Q: What surface of the target does this binder cover?

A: It lies across strands, helices and loops of 2-amino-4-hydroxy-6-hydroxymethyldihydropteridine pyrophosphokinase, a folate biosynthesis enzyme, here from Bacteroidota. The surface mixes hydrophobic side chains with many charged ones.

Q: Here is the target sequence: MTRIYFLLGGNIGNREELLSEAVRKMTNQIGEFVHASSLYETEPWGFTHEQNFLNQVIAFDSNLSALEILNRTQAIEKELGRVRKTTQYCERTIDIDILFYGDELIENDRLSVPHPRIHERSFALFPLEELIPDFIHPVLKKSIKTLKKECTDELKVKKFN

And here is the starting design, a minibinder of 64 residues: SPELRFLSRRLYHLWRGIGETYADIEEAAGDEEEVAELRADLAELKRMYEAADARERELKREAQ

The predicted pose of the binder on its target:
């Protein structure tokens, strides 16, 4: 079994219910749920009428390969996206991204693991630090706590209530 | 800087779009017309990503 960390996110519809439903579908299709961070909220990226983004880091244990997991998460995204119509370029019903696949390095056209430039994204680092502050990034060789401290991303992130 | 905050999220979503387009190309295998359209979309997304990345680097240098 491999431990996988995912970043979930969305900014339209009932964001909490969509995130929760994504986790239920992943539990049925990907592997064993381990734990989840709090929800984190960030400002929308260009429109005054958008809801703020919600992000959450979740962990699963699975025997599936990274590409097999990606195929299943992309199918889940389409299922949850087909429940809602969106006409806005920036609207995201649900995104499910692989951040880490154990300590493996994977690079091909479909998938980069560890997720690229995640150390430059506050919306990923805040929930990651909550969940696994001492985890060592397999390429950068720094803890998540250190990466968050060094991050210069100006995007303001707060826990969602 | 509002532009830097915007670029952080935009770069993330452009990267996702590139990966999604590669997956769409795989799914469309055998339909040459659809694959050609998707490859054009992919090239545009990569150009947009590179431009946004360059702009982010420029703004970070100016902030020093």
């Amino acid at each position: 079994m491999t431990r996988i960390y995912f970043l979930l996110g969305g900014n339209i519809g009932n964001r909490e219910e969509l995130l929760s439903e994504a986790v239920r579908k992943m539990t049925n299709q990907i592997g064993e749920f381990v734990h989840a961070s709090s929800l984190y909220e960030t400002e929308p990226w260009g429109f005054t009428h958008e809801q703020n983004f919600l992000n959450q880091v979740i962990a699963f244990d699975s025997n599936l390969s990274a590409l097999e997991i990606l195929n299943r998460t992309q199918a889940i995204e389409k299922e949850l996206g087909r429940v809602r119509k969106t006409t806005q370029y920036c609207e995201r019903t649900i995104d499910i991204d692989i951040l880490f696949y154990g300590d493996e390095l994977i690079e091909n056209d479909r998938l980069s693991v560890p997720h690229p430039r995640i150390h430059e994204r506050s919306f990923a680092l805040f929930p990651l630090e909550e969940l696994i502050p001492d985890f060592i990034h397999p390429v950068l060789k720094k803890s998540i706590k250190t990466l968050k401290k060094e991050c210069t991303d100006e995007l303001k992130v707060k826990k969602f209530n | 800087s509002p532009e830097l905050r915007f670029l952080s999220r935009r770069l993330y979503h452009l990267w996702r779009g590139i990966g999604e387009t590669y997956a769409d190309i795989e799914e469309a295998a055998g339909d040459e017309e659809e694959v050609a359209e998707l490859r054009a979309d992919l090239a545009e997304l990569k150009r947009m990503y590179e431009a946004a990345d360059a702009r982010e680097r420029e703004l970070k240098r100016e902030a020093q």

How are mutations judged?

A: Each round is compared with the reference, meaning the best design so far. All structures and binding effects here are computed predictions, and none is measured.

Q: The first round makes Y49G in the binder's second helix. What happens?

A: Y49 hydrogen bonds to target R117. The mutation is predicted to impair binding, so the starting design stays the reference. Glycine keeps no steady contact with the target. The missing bond probably matters, and glycine's flexibility may also weaken the helix.

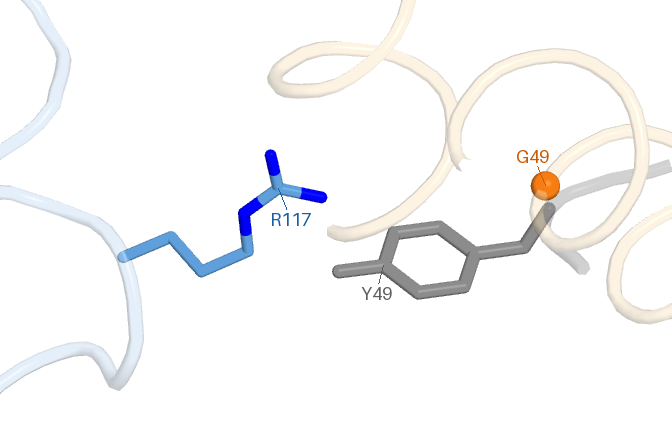
Y49G beside target R117, with the old side chain in gray, the new residue in orange and target residues in blue. In every panel, a dashed line is a polar contact in that particular model; only those that persist from model to model count as bonds in the text.

Q: What about H13Q and E20L together, in the first helix?

A: H13 rests against target F53, while E20 sits near the target's similarly charged E77 and D95. The pair is predicted to bind better, and both mutations enter the reference. Q13 hydrogen bonds to target R92 and D95, and L20 lies against target Q74 and R82. New bonds and relief of charge repulsion are both plausible reasons, but neither mutation can be credited alone.

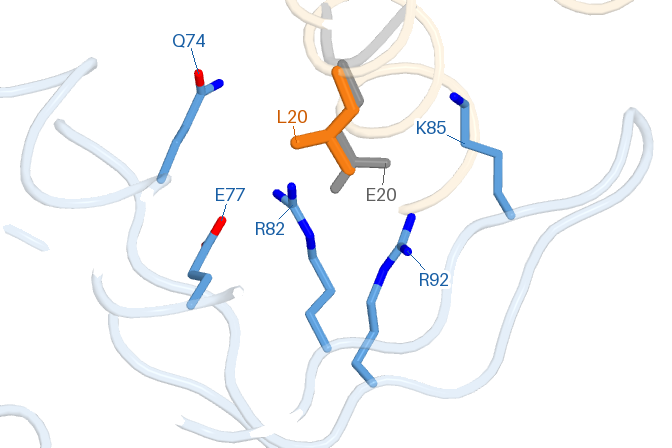
E20L among target Q74, E77, R82, K85 and R92.

Q: How does D41E, in the second helix, compare with that reference?

A: D41 touches target T87. The two designs are about level by the score, and the reference stays. The longer glutamate has no steady partner on the target, which suggests that this loop contact contributes little.

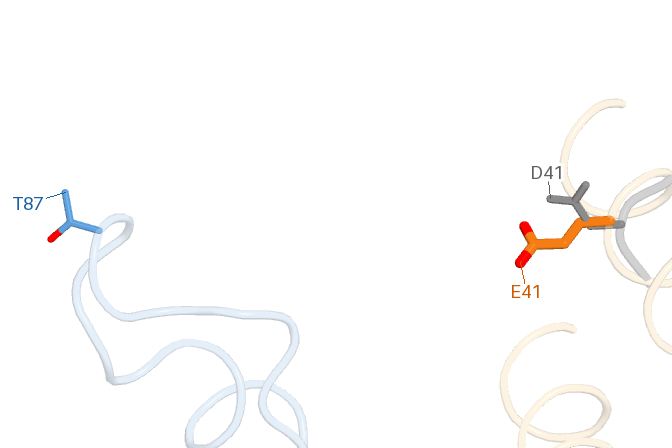
D41E beside target T87.

Q: What does A23R do in the first helix?

A: A23 sits against target R110. Arginine is predicted to destabilize the complex and is not kept. It touches target Q74 and R110, but binder Q13 loses its hydrogen bond to target R92, and binder E27 its salt bridge to target K78. A long, positive side chain may fit poorly beside another arginine.

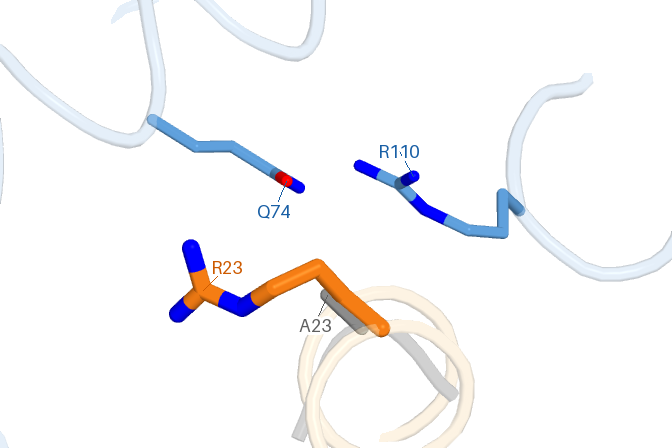
A23R with target Q74 and R110.

Q: And R10V with Y12L, on the same helix?

A: R10 only grazes target Q88 and Y89. Y12 nestles among target L7, D97, H115 and F123, and hydrogen bonds to D97. This design is far inferior by the score and is dropped. It cannot be placed reliably on the target, so its contacts are unknown. Losing the well-embedded tyrosine is the likelier cause, although the mutations are not separated.

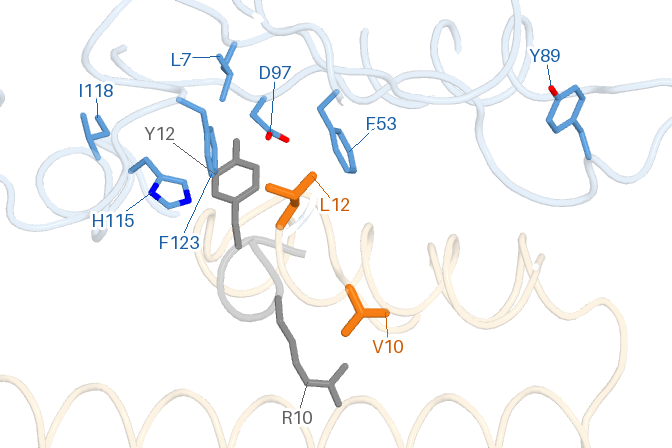
Y12L and R10V with target L7, F53, Y89, D97, H115, I118 and F123.

Q: What if binder position 20 changes again, with L20K?

A: L20 contacts target Q74 and R82. The lysine variant is predicted to bind worse, so leucine stays. K20 forms a salt bridge with target E77, while binder L45 and M48 lose contact with target T87. The new charge pair may not repay the lost packing, especially near the target's positive R82.

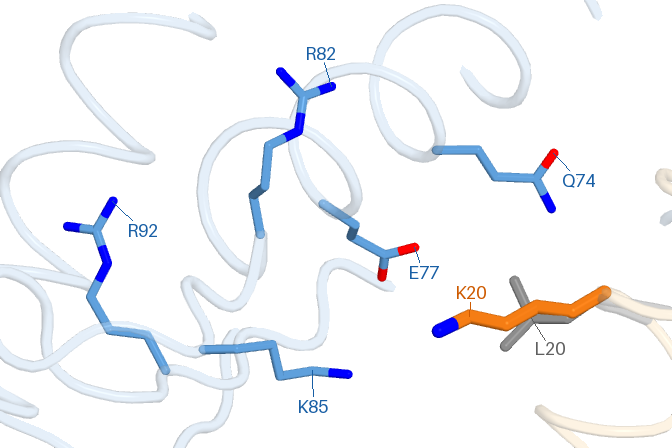
L20K among target Q74, E77, R82, K85 and R92.

Q: How do F6E and Y12F fare together?

A: In the first helix, F6 leans on target W45, and Y12 has its ring contacts and its hydrogen bond to target D97. The pair is predicted to impair binding greatly and is discarded. No trustworthy bound arrangement emerges. Phenylalanine lacks the hydroxyl for that bond, and glutamate puts a charge where an aromatic ring was, so either could be responsible.

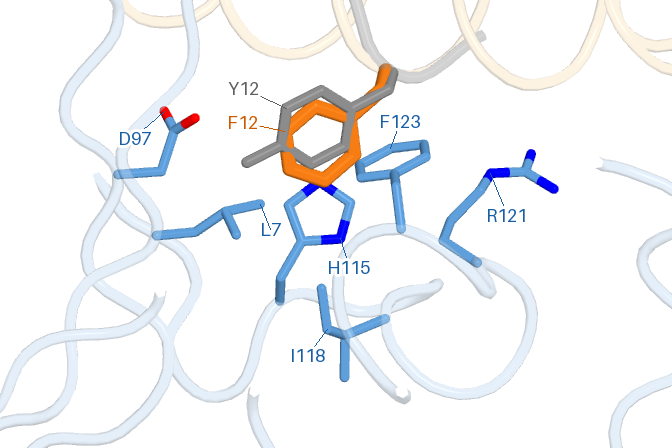
Y12F with target L7, D97, H115, I118, R121 and F123.

Q: W15Y exchanges one aromatic residue for another in the first helix. What follows?

A: W15 spreads over target S112, H115 and P116. Tyrosine is predicted to bind far worse, and tryptophan stays. Y15 still touches H115 and P116 and hydrogen bonds to S112, while binder Y12 loses packing against target D97. The broader tryptophan ring may seat the helix better, but the contacts do not explain so large an effect.

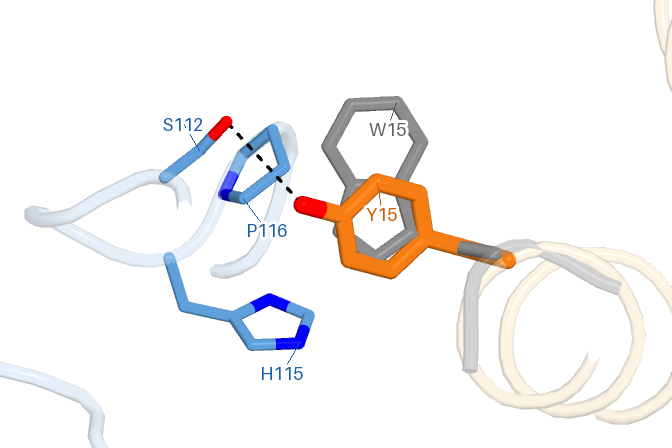
W15Y against target S112, H115 and P116.

Q: What about E56S, in the second helix?

A: E56 forms salt bridges with target R117 and R121, though it also lies near target E120. Serine is predicted to destabilize the complex severely and is rejected. The binder's placement becomes uncertain. A short, neutral side chain cannot pair with those arginines in the same way, and their attraction probably outweighs any repulsion from E120.

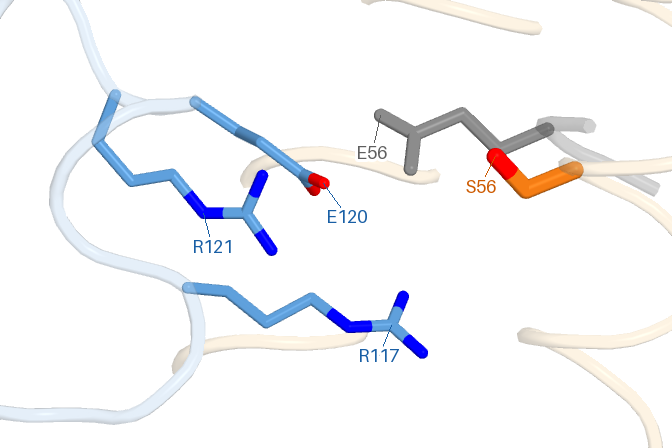
E56S with target R117, E120 and R121.

Q: Farther along that helix, what does K60R do?

A: K60 pairs with target E120, close to the positive target R117. By the score, arginine is inferior, so lysine remains. R60 hydrogen bonds to target T152 but gives up the salt bridge and approaches target R121, another positive charge. That appears to be a poor exchange.

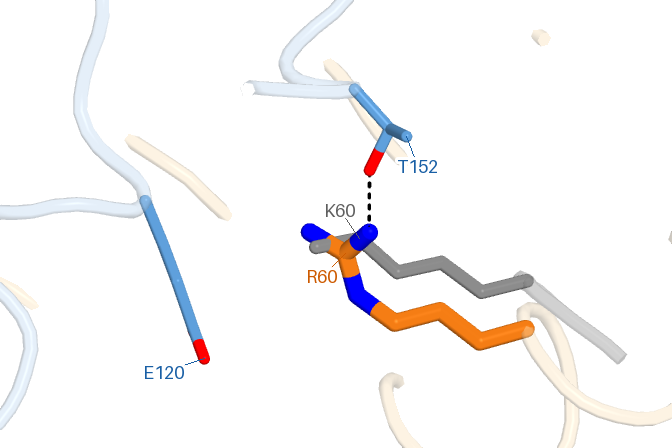
K60R with target E120 and T152.

Q: And L4M, near the start of the binder?

A: L4 rests on target E154. Methionine is predicted to impair binding and is left out. It touches the same residue, so the local contacts offer no clear explanation. Some contacts disappear elsewhere, including that of binder W15 with target S112.

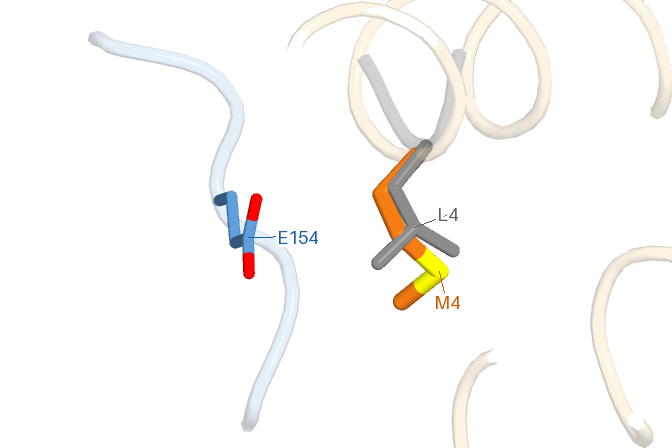
L4M beside target E154.

Q: How does D24Q, in the first helix, turn out?

A: D24 makes salt bridges with target R84 and K85. The variant is predicted to bind worse, leaving the reference unchanged. Q24 merely brushes target C90. This positive stretch of loop seems to prefer a negative partner to a neutral amide.

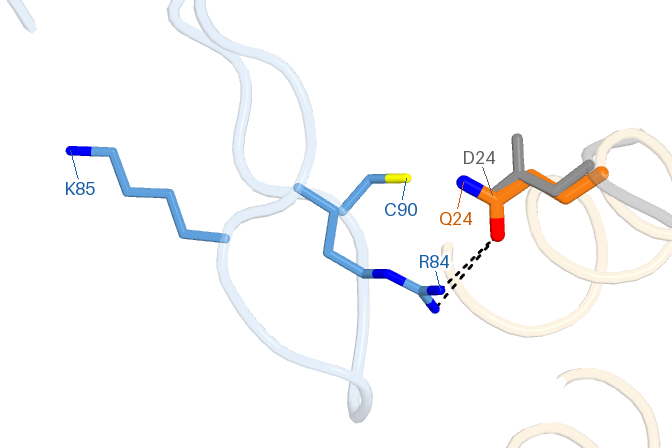
D24Q with target R84, K85 and C90.

Q: What happens with A23F?

A: The reference still has alanine against target R110. Phenylalanine is far inferior by the score and is not adopted. Its ring meets target Q74 instead, and binder Q13 again loses its bond to target R92. Since both a charged and a hydrophobic replacement fare poorly, size may be the shared problem.

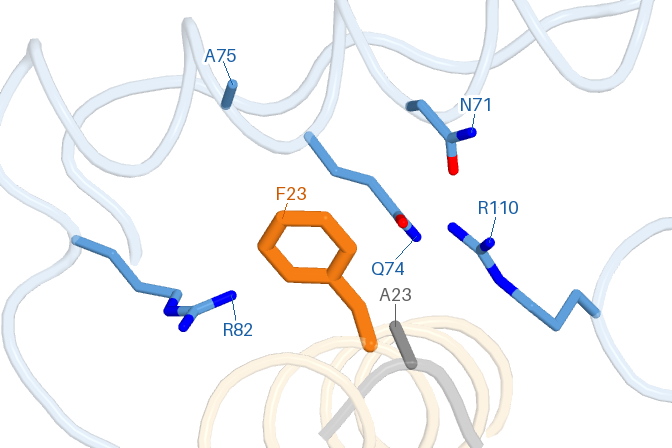
A23F among target N71, Q74, A75, R82 and R110.

Q: What about D53F, in the second helix?

A: D53 has a salt bridge to target R117. The mutation is predicted to destabilize the complex, so aspartate stays. F53 lies against that arginine, and the salt bridge from binder K60 to target E120 also disappears. An aromatic ring can interact favorably with arginine, but here it seems a poor substitute for an opposite charge.

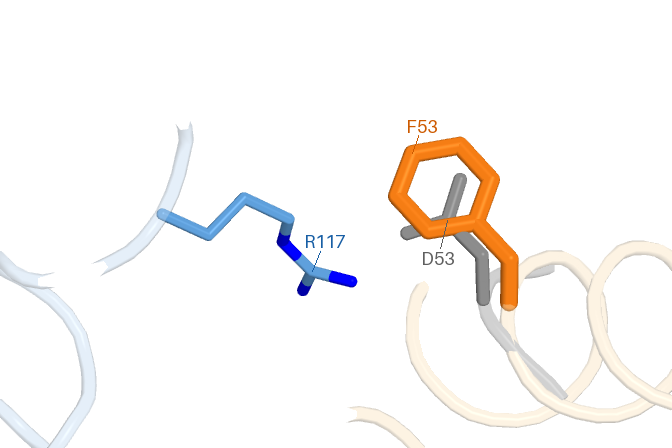
D53F beside target R117.

Q: How does A23Q compare with the reference?

A: It replaces the same alanine next to target R110. Glutamine is predicted to bind worse and is set aside. It hydrogen bonds to target Q74 but leaves R110, and the bond from binder Q13 to target R92 is lost once more. Every larger residue tried here shares that loss, suggesting that bulk shifts how the helix sits.

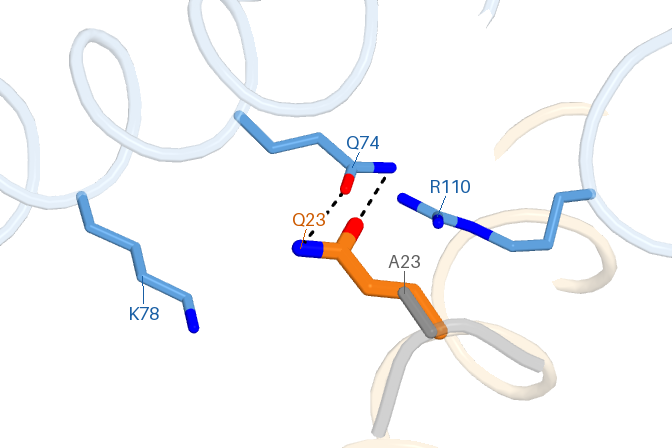
A23Q with target Q74, K78 and R110.

Q: What does G17D do in the first helix?

A: G17 makes only glancing contact with target R92. Aspartate is predicted to improve binding and joins H13Q and E20L in the reference. D17 forms a salt bridge with R92, and binder L20 gains contact with target R84. The charge pair probably helps, as may replacing a flexible glycine, even though binder W15 loses some packing.

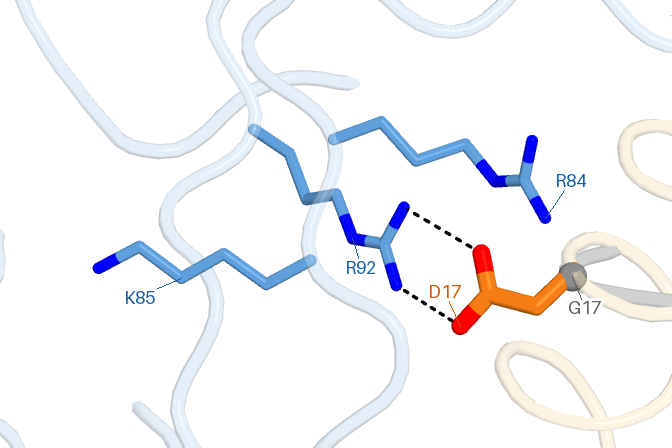
G17D with target R84, K85 and R92.

Q: And G19K, nearby on that helix?

A: G19 scarcely reaches target D109 and R110. The lysine design is superior by the score and becomes the reference. K19 lies along target R110 and L111, hydrogen bonding to target S112 and to the backbone of target N108 and D109. Lysine likely suits this site because its long carbon chain provides packing while its amino group reaches oxygen atoms.

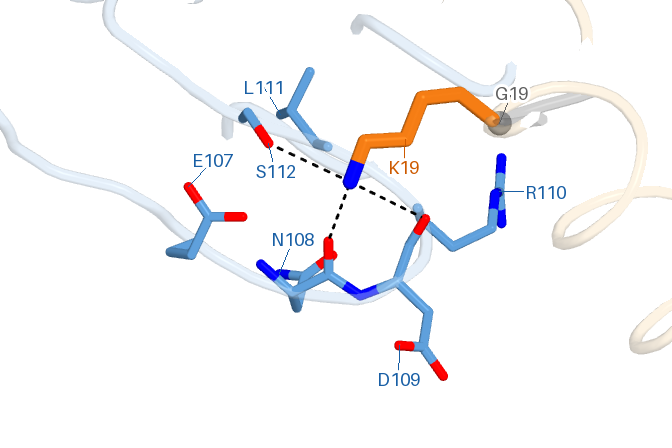
G19K with target E107, N108, D109, R110, L111 and S112.

Q: What does D41E do in this reference?

A: D41 now hydrogen bonds to target T86 and touches both T86 and T87. Predicted binding is essentially unchanged, and aspartate is retained. E41 again holds no steady contact, so even the added hydrogen bond appears dispensable.

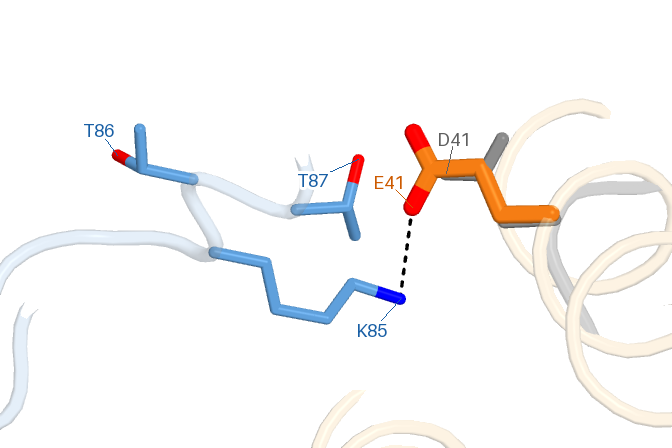
D41E with target K85, T86 and T87.

Q: Which design is best overall?

A: The one carrying H13Q, G17D, G19K and E20L. It is predicted to bind far better than the starting design, and its interface is modelled with confidence.

Its sequence is: SPELRFLSRRLYQLWRDIKLTYADIEEAAGDEEEVAELRADLAELKRMYEAADARERELKREAQ

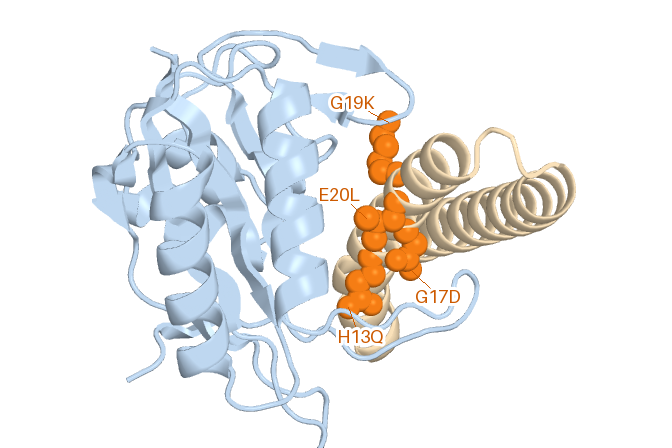
The whole final complex, with the target in pale blue, the binder in pale orange and the side chains that differ from the start as orange spheres.

Q: So what does this target want from a binder?

A: The predictions favor a first helix that combines aromatic packing with well-placed polar groups. Binder Y12 fits among target L7, H115 and F123 while bonding to D97, and binder W15 covers target P116. Binder R9 bonds to target T42 and N55, and binder R16 pairs with target E77, D95 and D97, though no round tests either arginine.

They also favor acidic binder residues facing the target's arginines: D17 at R92, D24 at R84, D53 at R117, and E56 at R117 and R121. Binder Y49 adds a hydrogen bond to target R117, and lysine at binder position 19 reaches the target's backbone. At binder position 20, leucine is preferred to lysine, while its advantage over glutamate is seen only together with H13Q.

Q: And what should a design avoid?

A: The predictions disfavor enlarging binder A23, removing the charge from binder D24, D53 or E56, and both paired mutations that replace binder Y12. Even the conservative W15Y, K60R and L4M are predicted to impair binding, whereas binder position 41 accepts either acid. A new hydrogen bond or salt bridge is not enough by itself, and has to be weighed against the contacts it displaces.